# Tuning a nanobody against a redoxin domain

The starting design is a 118-residue nanobody with no reliably predicted seat on its target, a redoxin domain-containing protein from Bacteroidaceae. All structures and binding effects here are computed, not measured.

Target sequence: MKKYLCLMTFACLFSLIASGQEVIKMDRAMFLDKVFDYTQSQTWKYKGELPAIIDLYADWCGPCRRMAPVMQELAKEYAGKIVIYKINVDKEQELAALFGATSIPLFVLIPKEGEPQLIKGAADKALYVKAIEDFLLK

Starting design: QVQLVESGGGLVQPGGSLRLSCAASGFSIFVSPMTWVRQAPGKGPEWIAVIYMFGVEPRTDSTKGRFTISRDNAKNTLYLQMTSLKPEDTALYYCAKLSPSGGEIEYRGPGTQVTVSS

Numbering runs sequentially along each chain, not by an antibody scheme. Each candidate changes the binding loops (CDRs) of the reference, the best nanobody so far.

## 1. Positions 56 and 101

What do serine in place of Val56 and tyrosine in place of Ser101 do to binding? They are predicted to improve it, and this becomes the reference.

A defined pose emerges. In CDR3, Tyr101 lies against target Glu94 and hydrogen-bonds to it, while Ser56 in CDR2 grazes target Lys120. Either change could be responsible.

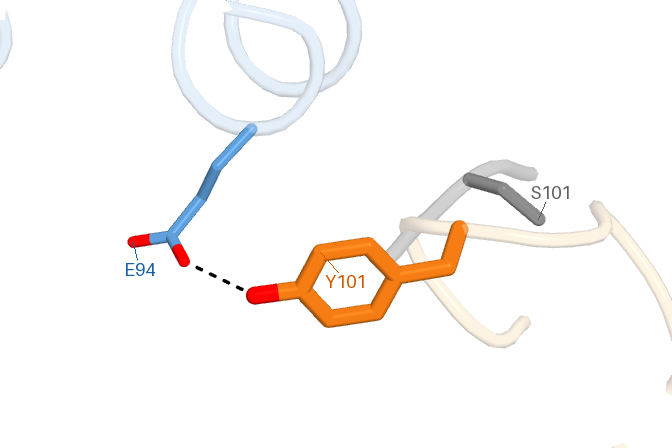
Tyrosine in place of Ser101 near target Glu94, with the old binder laid onto the new pose (old side chain gray, new orange, target residues blue). The close-ups each come from a single predicted structure, whose polar contacts are dashed; the discussion ignores those that don't recur across predictions.

## 2. Positions 29 and 54

With valine in place of Ile29 and valine in place of Phe54, does the nanobody hold on more tightly? Seemingly not; its predicted grip loosens.

Ile29 has no lasting contact, but Phe54 rests against target Trp44, Phe99, Glu115 and Pro116. Losing that ring is the likelier reason the pose becomes uncertain.

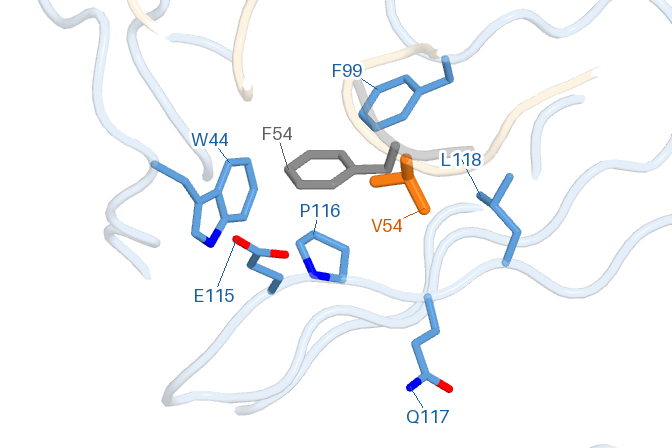
Valine in place of Phe54, with target Trp44, Phe99, Glu115 and Pro116.

## 3. Positions 30 and 54

Do methionine in place of Phe30 and leucine in place of Phe54 strengthen or weaken the association? They weaken it in the model.

Phe30, in CDR1, meets target Phe36 and Trp44, and Phe54 also touches Trp44. Both replacements are hydrophobic, yet no clear pose remains, suggesting that flat aromatic shape matters.

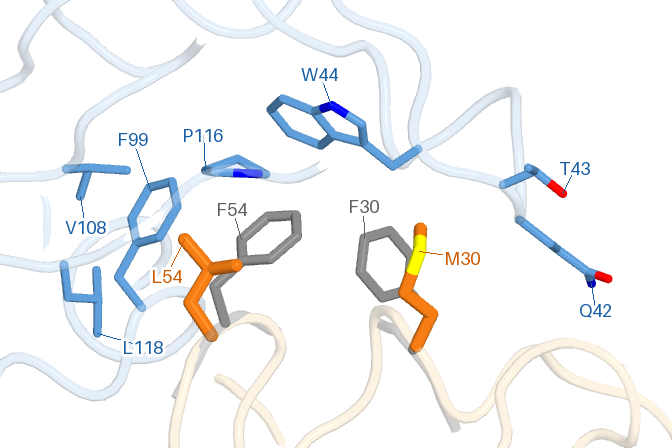
Methionine in place of Phe30 and leucine in place of Phe54, with target Trp44, Phe99 and Pro116.

## 4. Positions 31 and 53

Can you order tyrosine in place of Val31 and leucine in place of Met53 without losing binding? No, binding is expected to drop.

Val31 only skims the target. Met53 nestles against target Phe36 and Leu98, sharing a backbone hydrogen bond with the latter. The candidate has no dependable placement; tyrosine may be too bulky, or branched leucine may fit less well than flexible methionine.

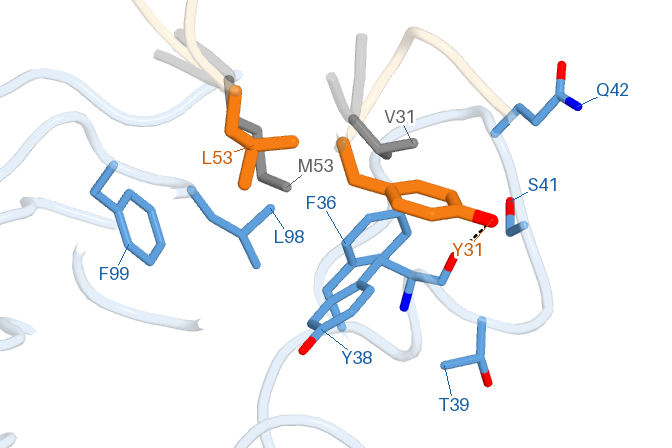
Tyrosine in place of Val31 and leucine in place of Met53, with target Phe36, Tyr38 and Leu98.

## 5. Positions 52 and 101

Is complex formation favoured or disfavoured by serine in place of Tyr52 and leucine in place of Tyr101? Disfavoured, the prediction says.

Tyr52 covers target Phe99 and Gly100, which small serine could hardly do, and leucine's side chain cannot hydrogen-bond to target Glu94. Either loss might explain the unsettled pose.

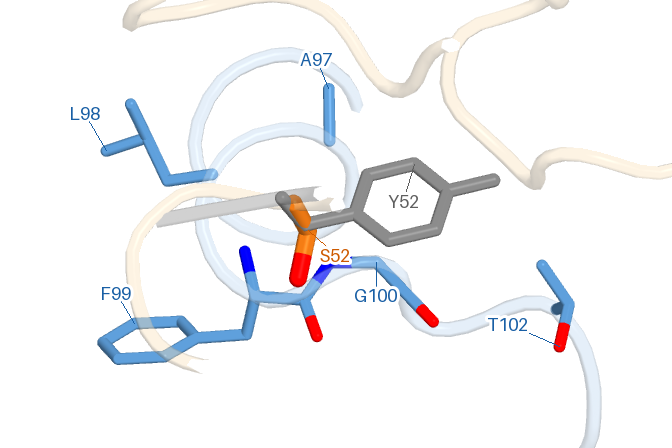
Serine in place of Tyr52, with target Phe99 and Gly100.

## 6. Positions 31 and 52

How do asparagine in place of Val31 and serine in place of Tyr52 affect binding? They impair it, as modelled.

The pose is unclear even with Tyr101 kept. Removing the Tyr52 ring may be costly, as may putting polar asparagine near target Phe36 and Leu98.

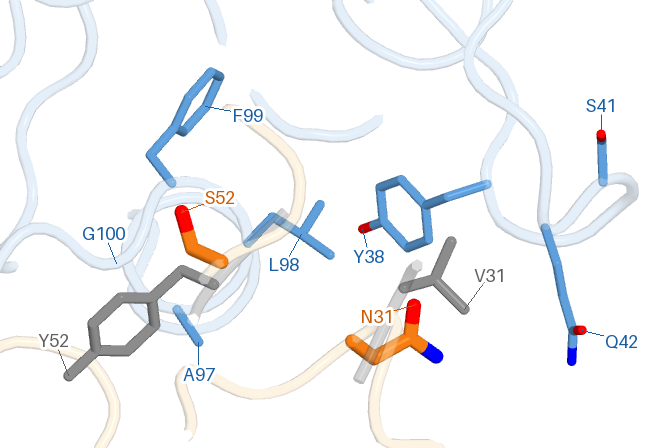
Asparagine in place of Val31 and serine in place of Tyr52, with target Tyr38, Leu98, Phe99 and Gly100.

## 7. Positions 54 and 101

Do isoleucine in place of Phe54 and phenylalanine in place of Tyr101 tighten the hold? Apparently not; the computed grip slackens.

One change removes the ring beside target Trp44 and Phe99, the other a hydroxyl able to bond with target Glu94. Without a trustworthy pose, the contacts cannot say which matters more.

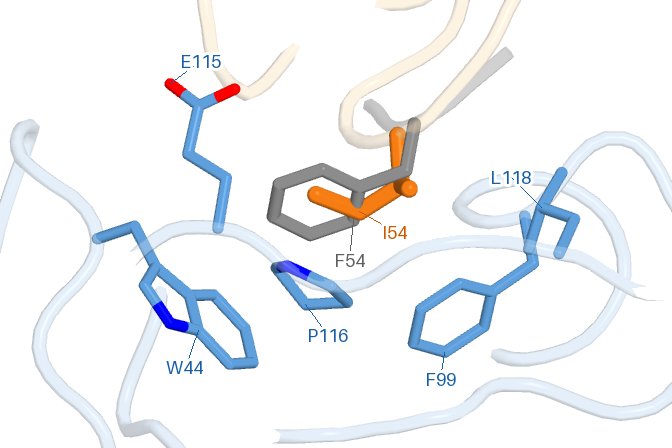
Isoleucine in place of Phe54, with target Trp44, Phe99 and Pro116.

## 8. Positions 30 and 53

Is the association stronger or weaker with methionine in place of Phe30 and valine in place of Met53? Weaker, by prediction.

Both original residues lean on target Phe36. Losing a ring and shortening a side chain plausibly leave this hydrophobic patch poorly covered, though the candidate cannot be placed with confidence.

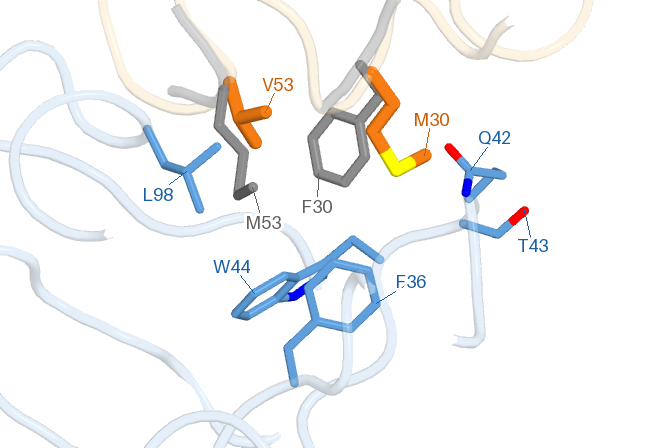
Methionine in place of Phe30 and valine in place of Met53, laid onto the earlier pose, with target Phe36, Trp44 and Leu98.

## 9. Positions 54 and 101

Is it safe to order valine in place of Phe54 with asparagine in place of Tyr101? No, predicted binding falls.

Two large rings give way to short side chains, and the pose is again doubtful. Lost packing around target Trp44 or Glu94 is a reasonable explanation.

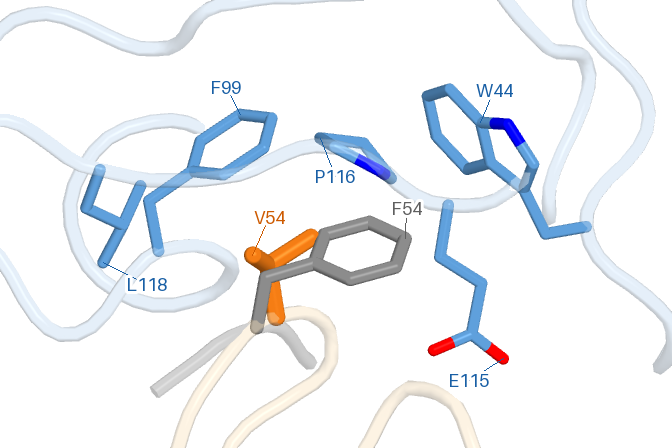
Valine in place of Phe54, with target Trp44, Phe99 and Pro116.

## 10. Positions 52 and 101

Do threonine in place of Tyr52 and aspartate in place of Tyr101 favour or disfavour the complex? They are computed to disfavour it.

No firm pose results. Threonine offers target Phe99 less surface, and aspartate's negative charge may repel target Glu94. Candidate 1 remains the reference.

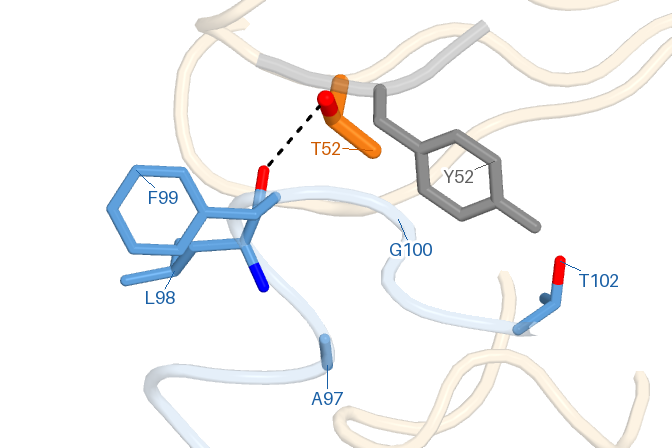
Threonine in place of Tyr52, with target Phe99 and Gly100.

## 11. Positions 100 and 103

What happens to binding with leucine in place of Pro100 and leucine in place of Gly103? It is predicted to improve greatly, and both changes enter the reference.

Pro100 only brushes target Ala97, and Gly103 has no stable partner. Now Leu100 presses against target Glu94, Ala97 and Leu98, and Leu103 joins it on Ala97. Together they probably bury more of this target helix's nonpolar surface.

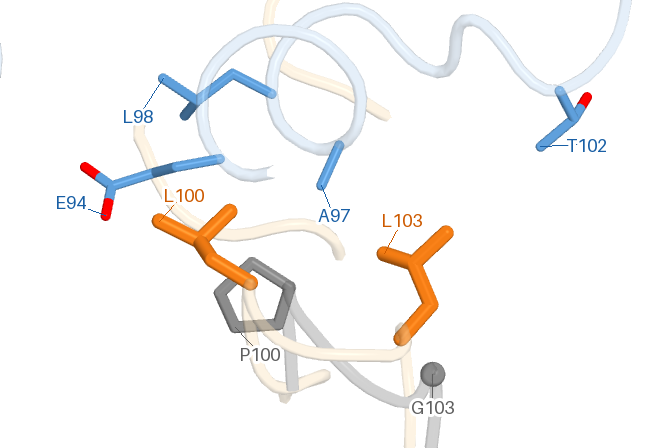
Leucines in place of Pro100 and Gly103, with target Glu94, Ala97 and Leu98.

## 12. Positions 52 and 57

Is the grip tighter with valine in place of Tyr52 and tyrosine in place of Glu57? Seemingly not; it loosens in the model.

Val52 still meets target Phe99 and Gly100, and adds Leu98. Tyr57 rests on target Gly100 and Thr102 but lacks Glu57's hydrogen bond to Thr102. Binder Val31 also loses its packing against target Tyr38. The new contacts apparently do not repay these losses.

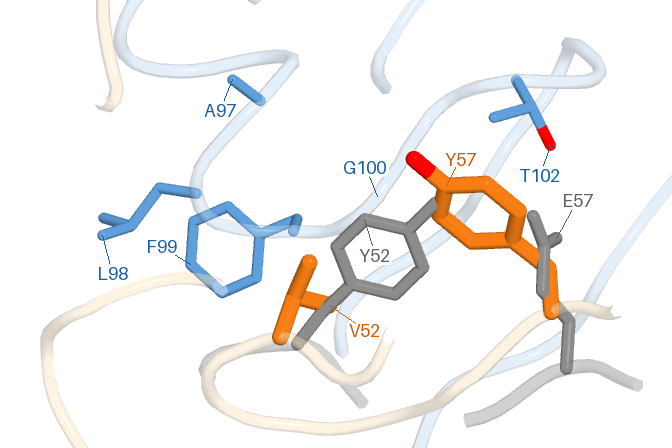
Valine in place of Tyr52 and tyrosine in place of Glu57, with target Phe99, Gly100 and Thr102.

## 13. Position 29

Does valine in place of Ile29 weaken or strengthen the association? Neither, as far as the prediction shows, so the reference stands.

Neither residue steadily touches the target. This points to the loss of Phe54 as the problem in candidate 2.

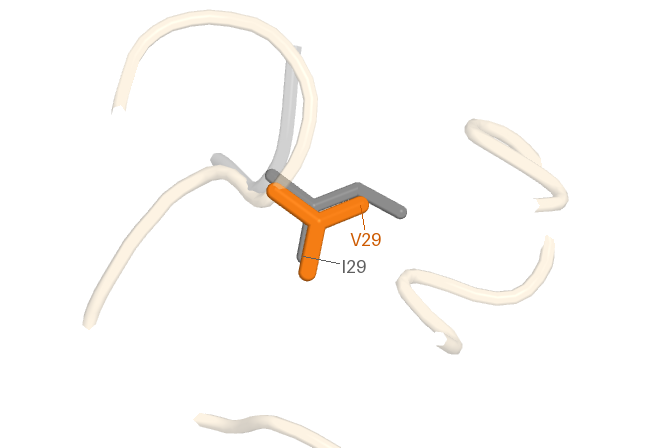
Valine in place of Ile29, with no target residue close enough to draw.

## 14. Positions 29 and 101

Can you order valine in place of Ile29 and serine in place of Tyr101 without worry? Yes, binding is expected to hold about steady, though neither change is carried forward.

In this reference Tyr101 has no persistent target contact, and serine makes none either; the same holds at position 29. The CDR3 leucines may have made the tyrosine dispensable.

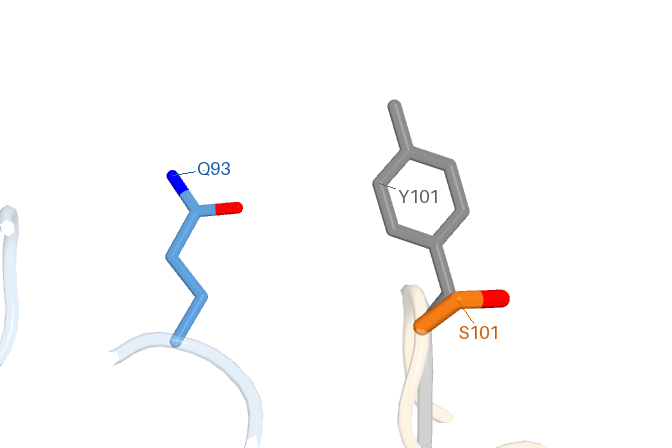
Serine in place of Tyr101, with target Gln93.

## 15. Position 55

Is complex formation favoured or disfavoured by serine in place of Gly55? Favoured, in the model, making this the reference.

Glycine has no steady contact, whereas serine lightly touches target Phe99 and Leu118. Meanwhile, binder Met53 loses its backbone hydrogen bond to target Leu98. These contacts do not clearly explain the gain; serine may restrict the loop's flexibility.

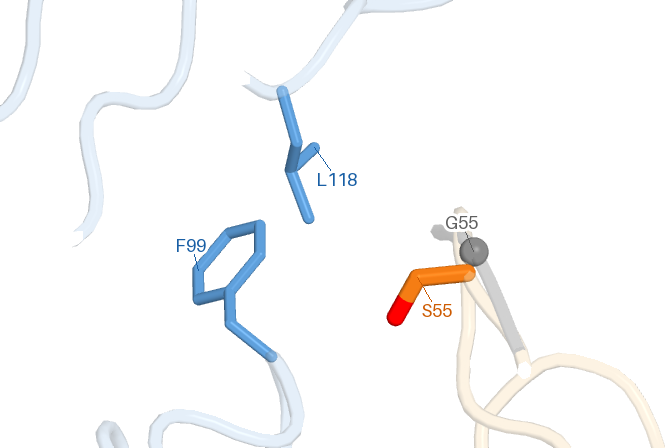
Serine in place of Gly55, with target Phe99 and Leu118.

## 16. Positions 101 and 102

What do serine in place of Tyr101 and asparagine in place of Gly102 mean for binding? A predicted improvement, so both join the reference.

In candidate 15, Tyr101 again packs against and hydrogen-bonds to target Glu94. Serine gives this up and merely grazes target Gln93, while neither residue at 102 makes a lasting contact. The contacts leave the gain unexplained.

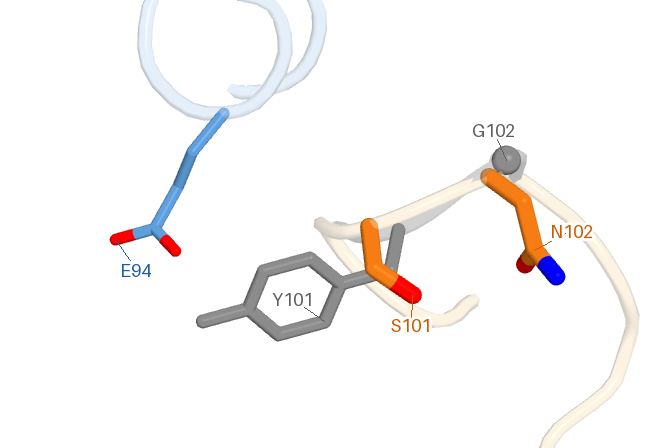
Serine in place of Tyr101 and asparagine in place of Gly102, with target Glu94.

## 17. Position 54

Does valine in place of Phe54, on its own, give a tighter hold? Seemingly not; the predicted grip is far looser.

Valine keeps target Phe99 and Pro116 and adds Leu118, but loses Trp44 and Glu115. New packing of binder Phe30 on target Thr43, and binder Met53 on target Trp44, does not compensate. The ring's size and shape appear central to the fit.

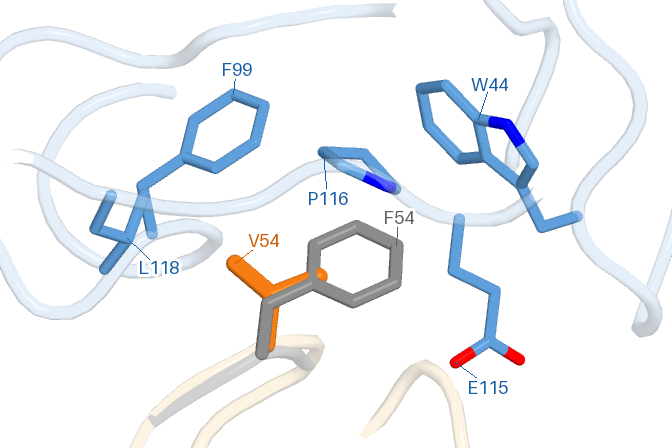
Valine in place of Phe54, with target Trp44, Phe99, Glu115, Pro116 and Leu118.

## 18. Position 56

Does threonine in place of Ser56 strengthen or weaken the association? Neither; computed binding is about the same, and serine stays.

Both residues only skim target Lys120, so the extra methyl group probably has little to touch.

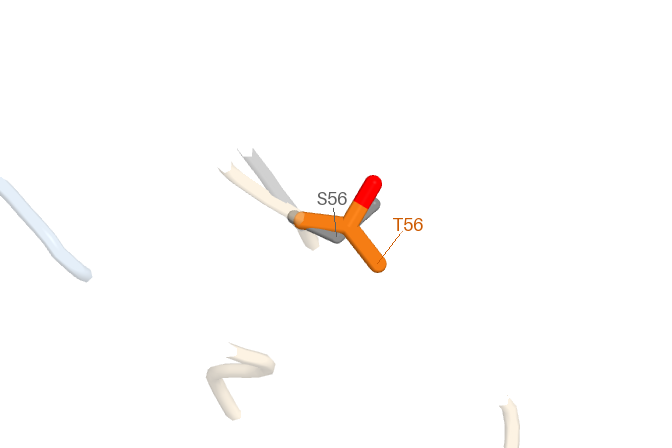
Threonine in place of Ser56, with no target residue close enough to draw.

## What this target wants

Candidate 16 is the best overall, with a confidently modelled interface and far better predicted binding than the start. It carries Ser55, Ser56, Leu100, Asn102 and Leu103, with position 101 back to serine.

Final design: QVQLVESGGGLVQPGGSLRLSCAASGFSIFVSPMTWVRQAPGKGPEWIAVIYMFSSEPRTDSTKGRFTISRDNAKNTLYLQMTSLKPEDTALYYCAKLSLSNLEIEYRGPGTQVTVSS

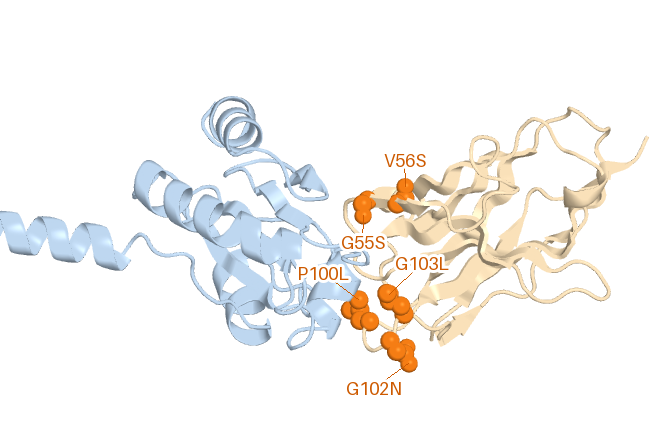
The final complex, target pale blue and binder pale orange, with side chains that differ from the start as orange spheres.

The predictions favour a largely hydrophobic binding face. The clearest requirement is the ring of binder Phe54 against target Trp44, Phe99, Glu115 and Pro116. Leucines at 100 and 103, tested only together, suit the target helix around Ala97.

Paired changes suggest, less firmly, keeping aromatic Phe30 on target Phe36 and Trp44, compact Val31 on target Phe36 and Tyr38, aromatic Tyr52 on target Phe99 and Gly100, and flexible Met53 on target Phe36, Leu98 and Phe99. Among polar binder residues, Glu57 hydrogen-bonds to target Thr102, the untested Ser28 rests on target Gln42, and serine is preferred to glycine at 55.

Positions 29 and 56 tolerate the conservative changes tried, and 101 needs no ring once the leucines are present. The predictions argue against trading the aromatic side chains at 30, 52 and above all 54 for smaller or aliphatic ones.